# Tuning a nanobody against a PRC-barrel protein

The target is a PRC-barrel domain-containing protein from Candidatus Magasanikbacteria, possibly a single domain of it: MPRVNFSQLKKLPVYTQSGVYLGKVVDAILSAEDNLILQYKVRSRFIGGRIFLINSSQVVEIKADRLVVEDALSAEVVAPIAISTKQVAES

The binder, a nanobody (VHH), starts as: QVQLVESGGGLVQAGGSLRLSCAASGFTSSIPSMAWYRQAPGKEREWVAAIFVSDDTTKYADSVKGRFTISRDNAKNTVYLQMNSLKPEDTAVYYCYVFSDGDYWGQGTQVTVSA

Computed backbone of the complex, before any changes:
């Protein structure tokens, strides 16, 4: 049964199921009432390293070496894939 | 110099098979993930399949599950896409994607599936 220490969780790289690196977990928001994780705070690899929130319902799996999330996140998170395609066309 | 070179595309009849390859070279950093995307005319690029290199975990878009298989060569930075039971709606330019110290895309290989 896979387990993740809190200190490890706070350093996990975050990927979409499609293999796109989004950034690293820096914090988690828990419900004190229900004792469960509501959201993960992720420092984006994009948008100047801003913090964005991932709802626990969007997490597909947690591995020892990564947190994997659905691709159906905000357009801000997934839009860089399209921008990378334009870079190839410009060169 | 980093290069991603796709091959194996072509024209095939519906129900047929193709095997795509993507050779990755020139990377100096590790490669945690590799994937295939595709883009049909007039549509946005869409994800097809991904593989995570540390444990060979594979993920697939719903539209290709059971028909396509992503794999890689352990000794090489090469990723494959075995495409079986091809349909006309699989017609697209297929792109190799690699994450390393950034996002890297191949130039694409055309797959055309005739009815």
């Amino acid at each position: 049964m896979p387990r993740v220490n809190f200190s490890q969780l706070k350093k996990l790289p975050v990927y979409t199921q499609s293999g796109v690196y989004l950034g690293k977990v820096v914090d988690a928001i828990l419900s004190a009432e229900d004792n469960l994780i509501l959201q993960y705070k992720v420092r984006s690899r994009f948008i100047g390293g801003r913090i964005f929130l991932i709802n626990s319902s969007q997490v597909v799996e947690i591995k020892a070496d990564r947190l994997v999330v659905e691709d159906a996140l905000s357009a801000e998170v997934v839009a860089p894939i399209a921008i990378s395609t334009k870079q190839v066309a410009e060169s | 110099q980093v290069q991603l070179v796709e091959s194996g595309g072509g024209l095939v009849q519906a129900g047929g098979s193709l095997r795509l390859s993507c050779a990755a070279s020139g990377f100096t950093s590790s490669i945690p993930s590799m994937a295939w995307y595709r883009q049909a005319p007039g549509k946005e690029r869409e994800w097809v399949a991904a593989i995570f290199v540390s444990d060979d975990t594979t993920k697939y878009a719903d539209s290709v599950k059971g028909r396509f298989t992503i794999s890689r060569d352990n000794a090489k930075n090469t990723v494959y896409l075995q495409m079986n039971s091809l349909k006309p709606e699989d017609t697209a330019v297929y792109y190799c994607y690699v994450f390393s110290d950034g996002d890297y895309w191949g130039q694409g290989t055309q797959v055309t599936v005739s009815a």

Residues are numbered sequentially along each chain, not by an antibody scheme. All structures and binding effects described here are computed, and none is measured.

The site includes the target's stretch from Tyr15 to Tyr21, a charged patch formed by Glu61, Lys63, Asp65 and Arg66, and a loop residue, Arg45. Each mutant makes one substitution in the best design so far and is compared with it. Only predicted improvements are carried forward.

## CDR3 at the target's Arg45

The first mutant changes the binder's Asp103, which forms a salt bridge with the target's Arg45, to Ile. It is predicted to bind much worse, and no reliable binding mode emerges. A hydrocarbon side chain cannot pair with arginine, so the lost bridge is the likely cause.

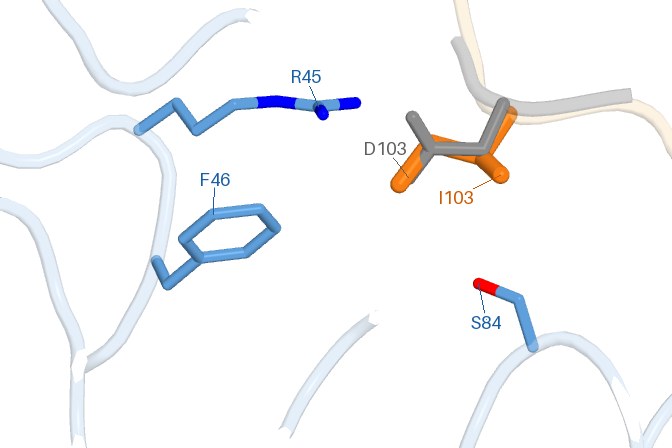
Asp103 to Ile, overlaid on the earlier pose near Arg45, with the old side chain gray, the new one orange and target residues blue. Here and below, any dashes link polar atoms that lie close in one sampled model; the text goes by what most predictions agree on, which may be fewer bonds.

## CDR2 and CDR1 at the charged patch and Gly19

In CDR2, Thr57 donates or accepts a hydrogen bond with the target's Arg66. With Thr57 changed to Asp, the nanobody is predicted to bind better, and the substitution is kept. The new carboxylate forms salt bridges with the target's Lys63 and Arg66, which apparently outweigh its closeness to the negative Glu61.

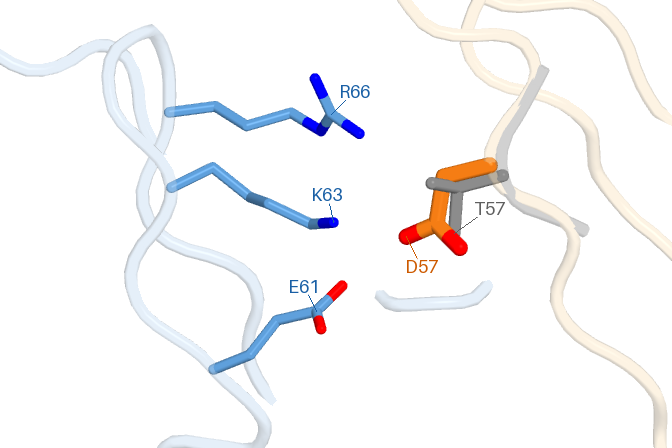
Thr57 to Asp, with the target's Glu61, Lys63 and Arg66.

Ser33 of CDR1 rests against the target's Gly19 and hydrogen-bonds to its backbone. Changing Ser33 to Leu makes predicted binding much worse, leaving the placement of the nanobody uncertain. Leucine has no hydroxyl and is probably too bulky to sit so near the target's main chain.

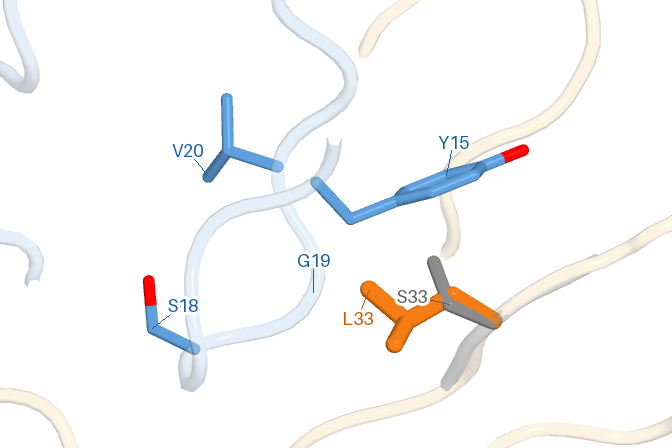
Ser33 to Leu, overlaid on the earlier pose beside the target's Tyr15, Ser18, Gly19 and Val20.

The next substitution is Asp55 to Gln. This CDR2 aspartate forms salt bridges with the target's Lys63 and Arg66, while lying near the like-charged Asp65. The mutant is predicted to bind far worse and has no dependable docked structure. A longer, neutral amide seems a poor stand-in for the carboxylate.

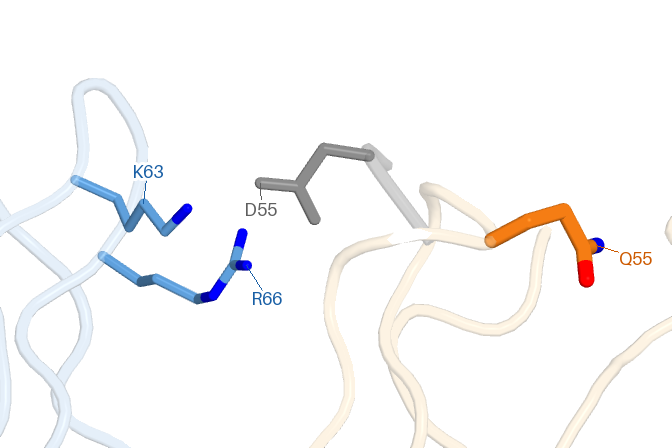
Asp55 to Gln, overlaid on the earlier pose with the target's Lys63 and Arg66.

The binder's Lys59 lies against the target's Gln17 and pairs with Glu61. Swapping Lys59 for Arg leaves predicted binding about the same, so lysine stays. Arginine keeps the Glu61 salt bridge but gives up the Gln17 contact and approaches the positive Lys63. The shared charge may be why either residue serves.

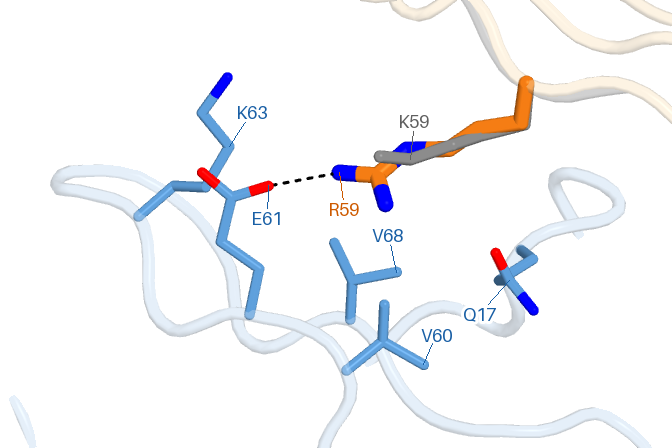
Lys59 to Arg near the target's Gln17, Glu61 and Lys63, with the old binder overlaid on the new pose.

Asp55 to Gly removes the side chain that pairs with the target's Lys63 and Arg66. Binding is predicted to be much worse, and the complex cannot be modelled with confidence. Glycine cannot make salt bridges, and it may also loosen the loop.

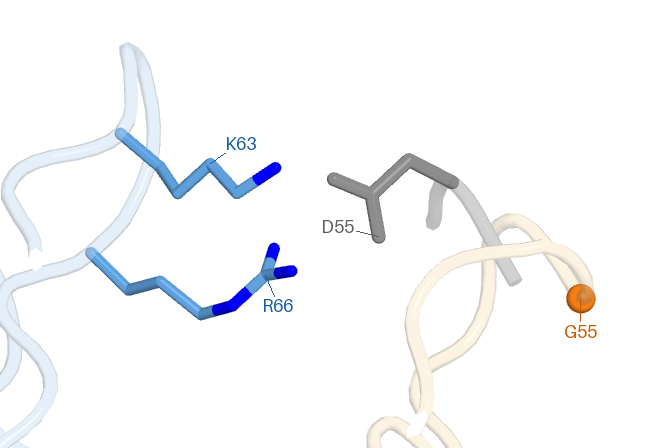
Asp55 to Gly, overlaid on the earlier pose with the target's Lys63 and Arg66.

## CDR3 at Arg45 and Val20

Asp103 to Ile comes up again, now in the design carrying Asp57, and again replaces the partner of the target's Arg45. This mutant too is predicted to bind far worse, with no trustworthy pose. The added salt bridges in CDR2 evidently do not compensate.

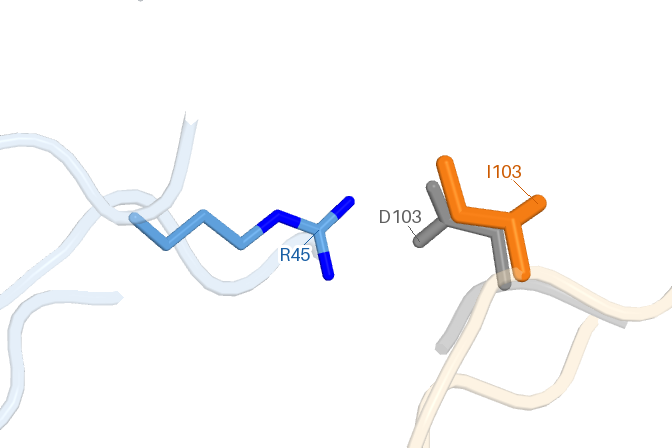
Asp103 to Ile, overlaid on the earlier pose with the target's Arg45.

Asp103 to Asn keeps the shape of the residue that pairs with Arg45 but removes its charge. The prediction is for much worse binding. Asn103 makes no lasting contact with the target, and the framework's Tyr37 loses its hydrogen bond to the backbone of the target's Ser18. Since the two side chains are so alike in size, charge is probably what matters here.

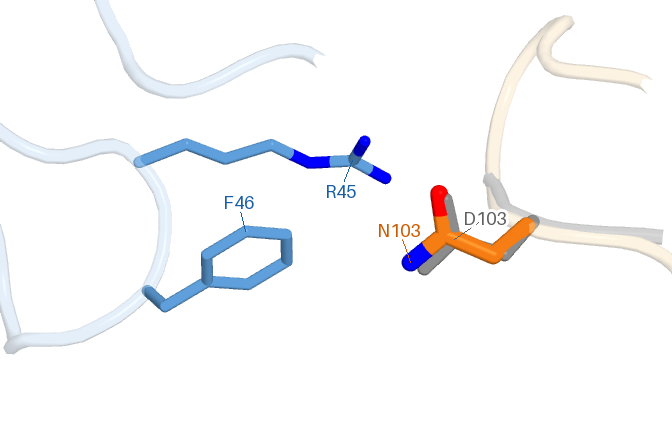
Asp103 to Asn, with the target's Arg45 and Phe46.

The binder's Tyr97 leans on the target's Val20. When Tyr97 becomes His, the nanobody is predicted to bind far worse, and its position on the target is unclear. The smaller, more polar ring may cover the hydrophobic valine less well.

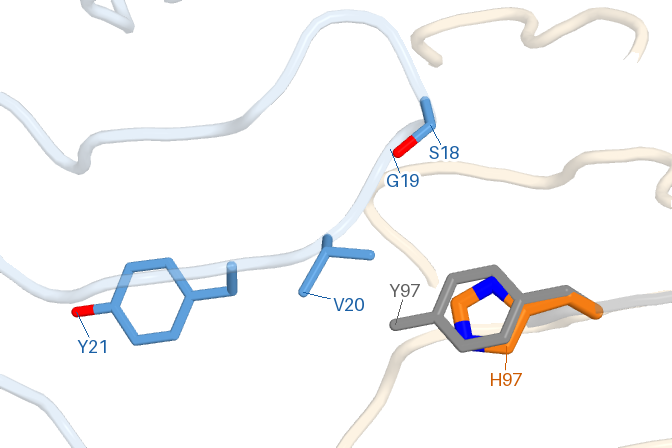
Tyr97 to His, overlaid on the earlier pose along the target's Ser18 to Tyr21.

## CDR1 and CDR2 at Gly19, Arg66 and Tyr15

Ser33 to Glu puts a long acidic side chain where serine touches the target's Gly19 and bonds to its backbone. Predicted binding is much worse, and no convincing complex forms. Both a hydrophobic and a charged replacement have now fared badly, suggesting that this spot needs something small, perhaps serine's hydroxyl in particular.

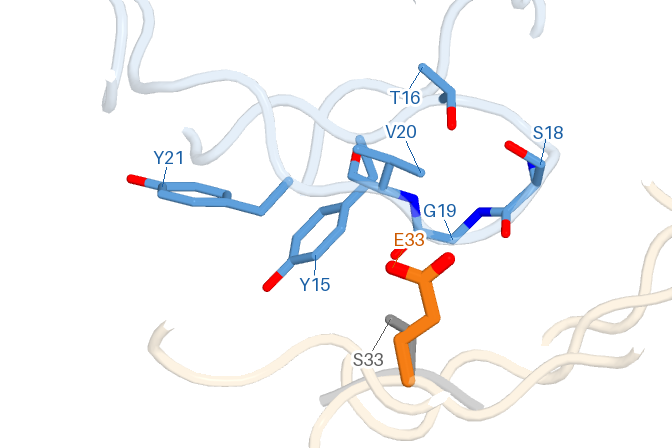
Ser33 to Glu, overlaid on the earlier pose near the target's Tyr15, Gly19 and Val20.

Asp55 to Ala leaves a methyl group in place of the carboxylate facing the target's Lys63 and Arg66. The mutant is predicted to bind much worse, again without a reliable pose. Alanine lacks both glutamine's length and glycine's flexibility, so the missing charge is the simplest common explanation.

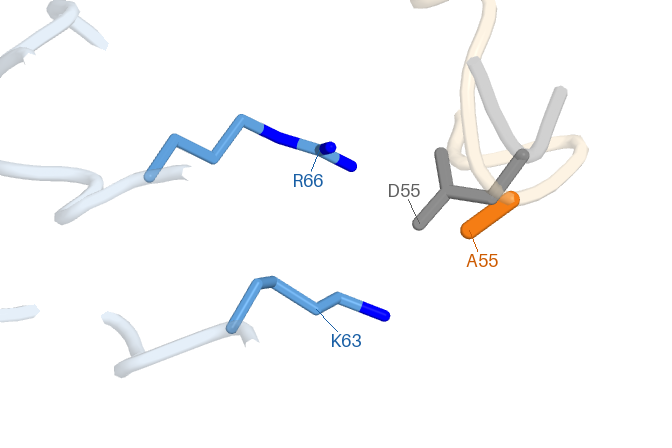
Asp55 to Ala, overlaid on the earlier pose with the target's Lys63 and Arg66.

In CDR1, Pro32 sits against the target's Tyr15. Pro32 to Lys is predicted to bind better, and it joins Asp57 in the best design so far. Lys32 still touches Tyr15, and the framework's Trp47 gains a contact with the target's Asp71. Lysine's long chain can lie along an aromatic ring, and removing proline may let the loop adjust, but the contacts do not clearly explain the gain.

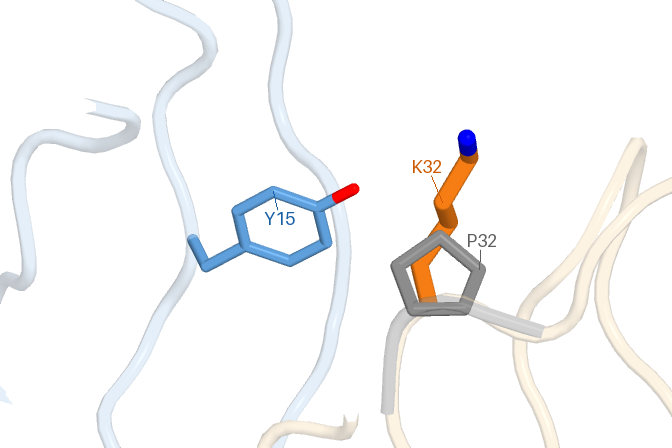
Pro32 to Lys beside the target's Tyr15, with the old binder overlaid on the new pose.

Asp55 to Pro places a rigid, uncharged ring at the position that pairs with the target's Lys63 and Arg66. This mutant is predicted to bind worse, though by a smaller margin than the other Asp55 mutants. Pro55 only grazes the target's Asp65 and Arg66. The binder's Ser54 loses its hydrogen bonds to both, and Trp47 loses its contact with Asp71. Lost charge again fits, although why proline costs less is unclear.

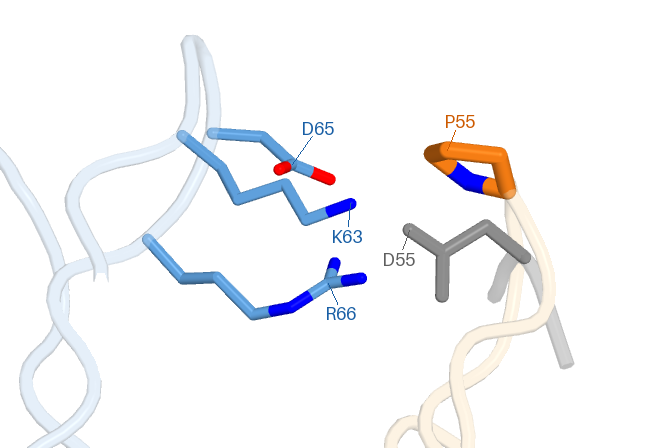
Asp55 to Pro, with the target's Lys63, Asp65 and Arg66.

## Around the target's Ser18 and Tyr21

The binder's Ala50, in CDR2, touches the target's Ser18. Enlarging Ala50 to Phe gives much worse predicted binding, and the docking becomes uncertain. The binder's Tyr37 and Trp47 also surround Ser18, so there is probably no room for another ring.

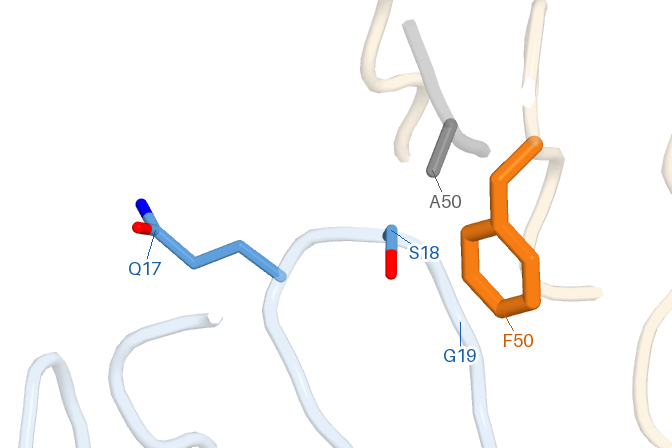
Ala50 to Phe, with the target's Gln17, Ser18 and Gly19.

Asp103 to Lys reverses the charge of the residue paired with the target's Arg45. The nanobody is predicted to bind far worse. Lys103 merely brushes the target's Val20 and Tyr21, while Trp47 no longer rests on Asp71, nor Asp57 on Lys63. As with Ile and Asn, the missing salt bridge is the likely cause, and repulsion from Arg45 may add to it.

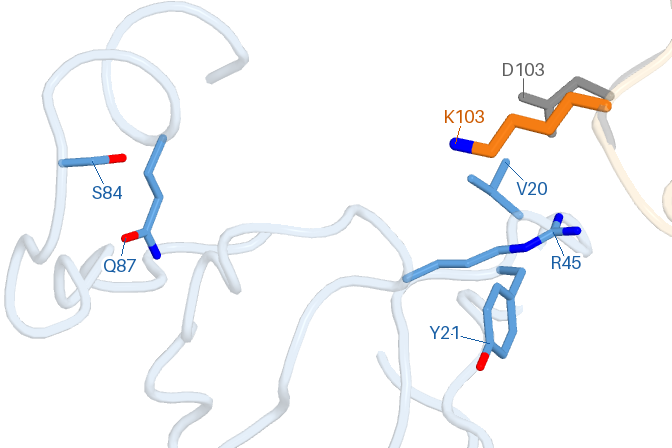
Asp103 to Lys, with the target's Val20, Tyr21 and Arg45.

Phe52 of CDR2 lies against the target's Tyr15, Gly19 and Arg66. With Phe52 changed to Gln, binding is predicted to be much worse, and no well-defined complex results. A flexible, polar side chain presumably cannot replace the flat ring that spans the Gly19 loop and the charged patch.

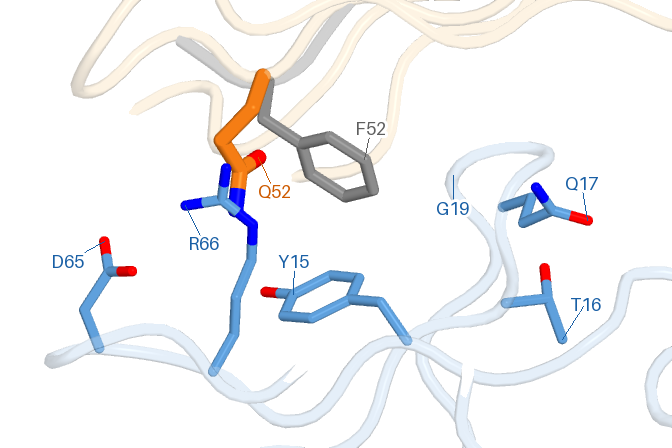
Phe52 to Gln, overlaid on the earlier pose near the target's Tyr15, Gly19 and Arg66.

## The interface as a whole

The best design overall carries Thr57 to Asp and Pro32 to Lys. It is predicted to bind far better than the starting nanobody, and its interface is modelled with confidence.

Its sequence is: QVQLVESGGGLVQAGGSLRLSCAASGFTSSIKSMAWYRQAPGKEREWVAAIFVSDDDTKYADSVKGRFTISRDNAKNTVYLQMNSLKPEDTAVYYCYVFSDGDYWGQGTQVTVSA

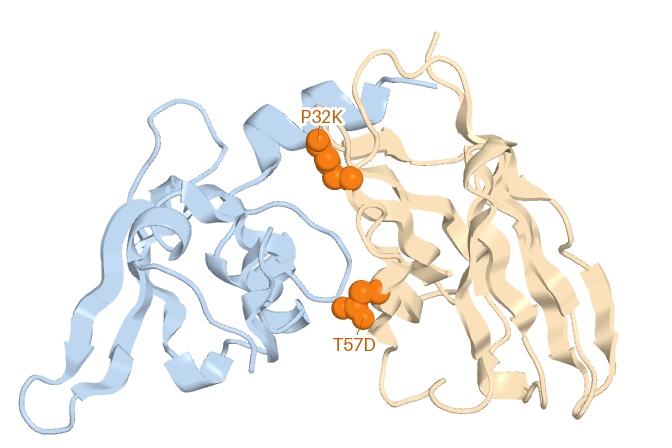
The final complex, with the target pale blue, the binder pale orange and the side chains that differ from the start as orange spheres.

The predictions favor acidic side chains opposite the target's positive residues: Asp103 for Arg45, and Asp55 with Asp57 for Lys63 and Arg66. At binder position 59, either Lys or Arg can pair with the target's Glu61.

Around the target's Ser18 and Gly19, they favor small residues, Ser33 and Ala50, flanked by aromatic ones, with Phe52 over Tyr15 and Gly19 and Tyr97 on Val20. Lysine is preferred to proline at position 32, beside Tyr15. The binder's Tyr37, Trp47, Ser54 and Phe99 also contact the target but are untested.

The changes to avoid, by these predictions, are removing the negative charge at 55 or 103, adding bulk at 33 or 50, and putting smaller, more polar side chains at 52 or 97.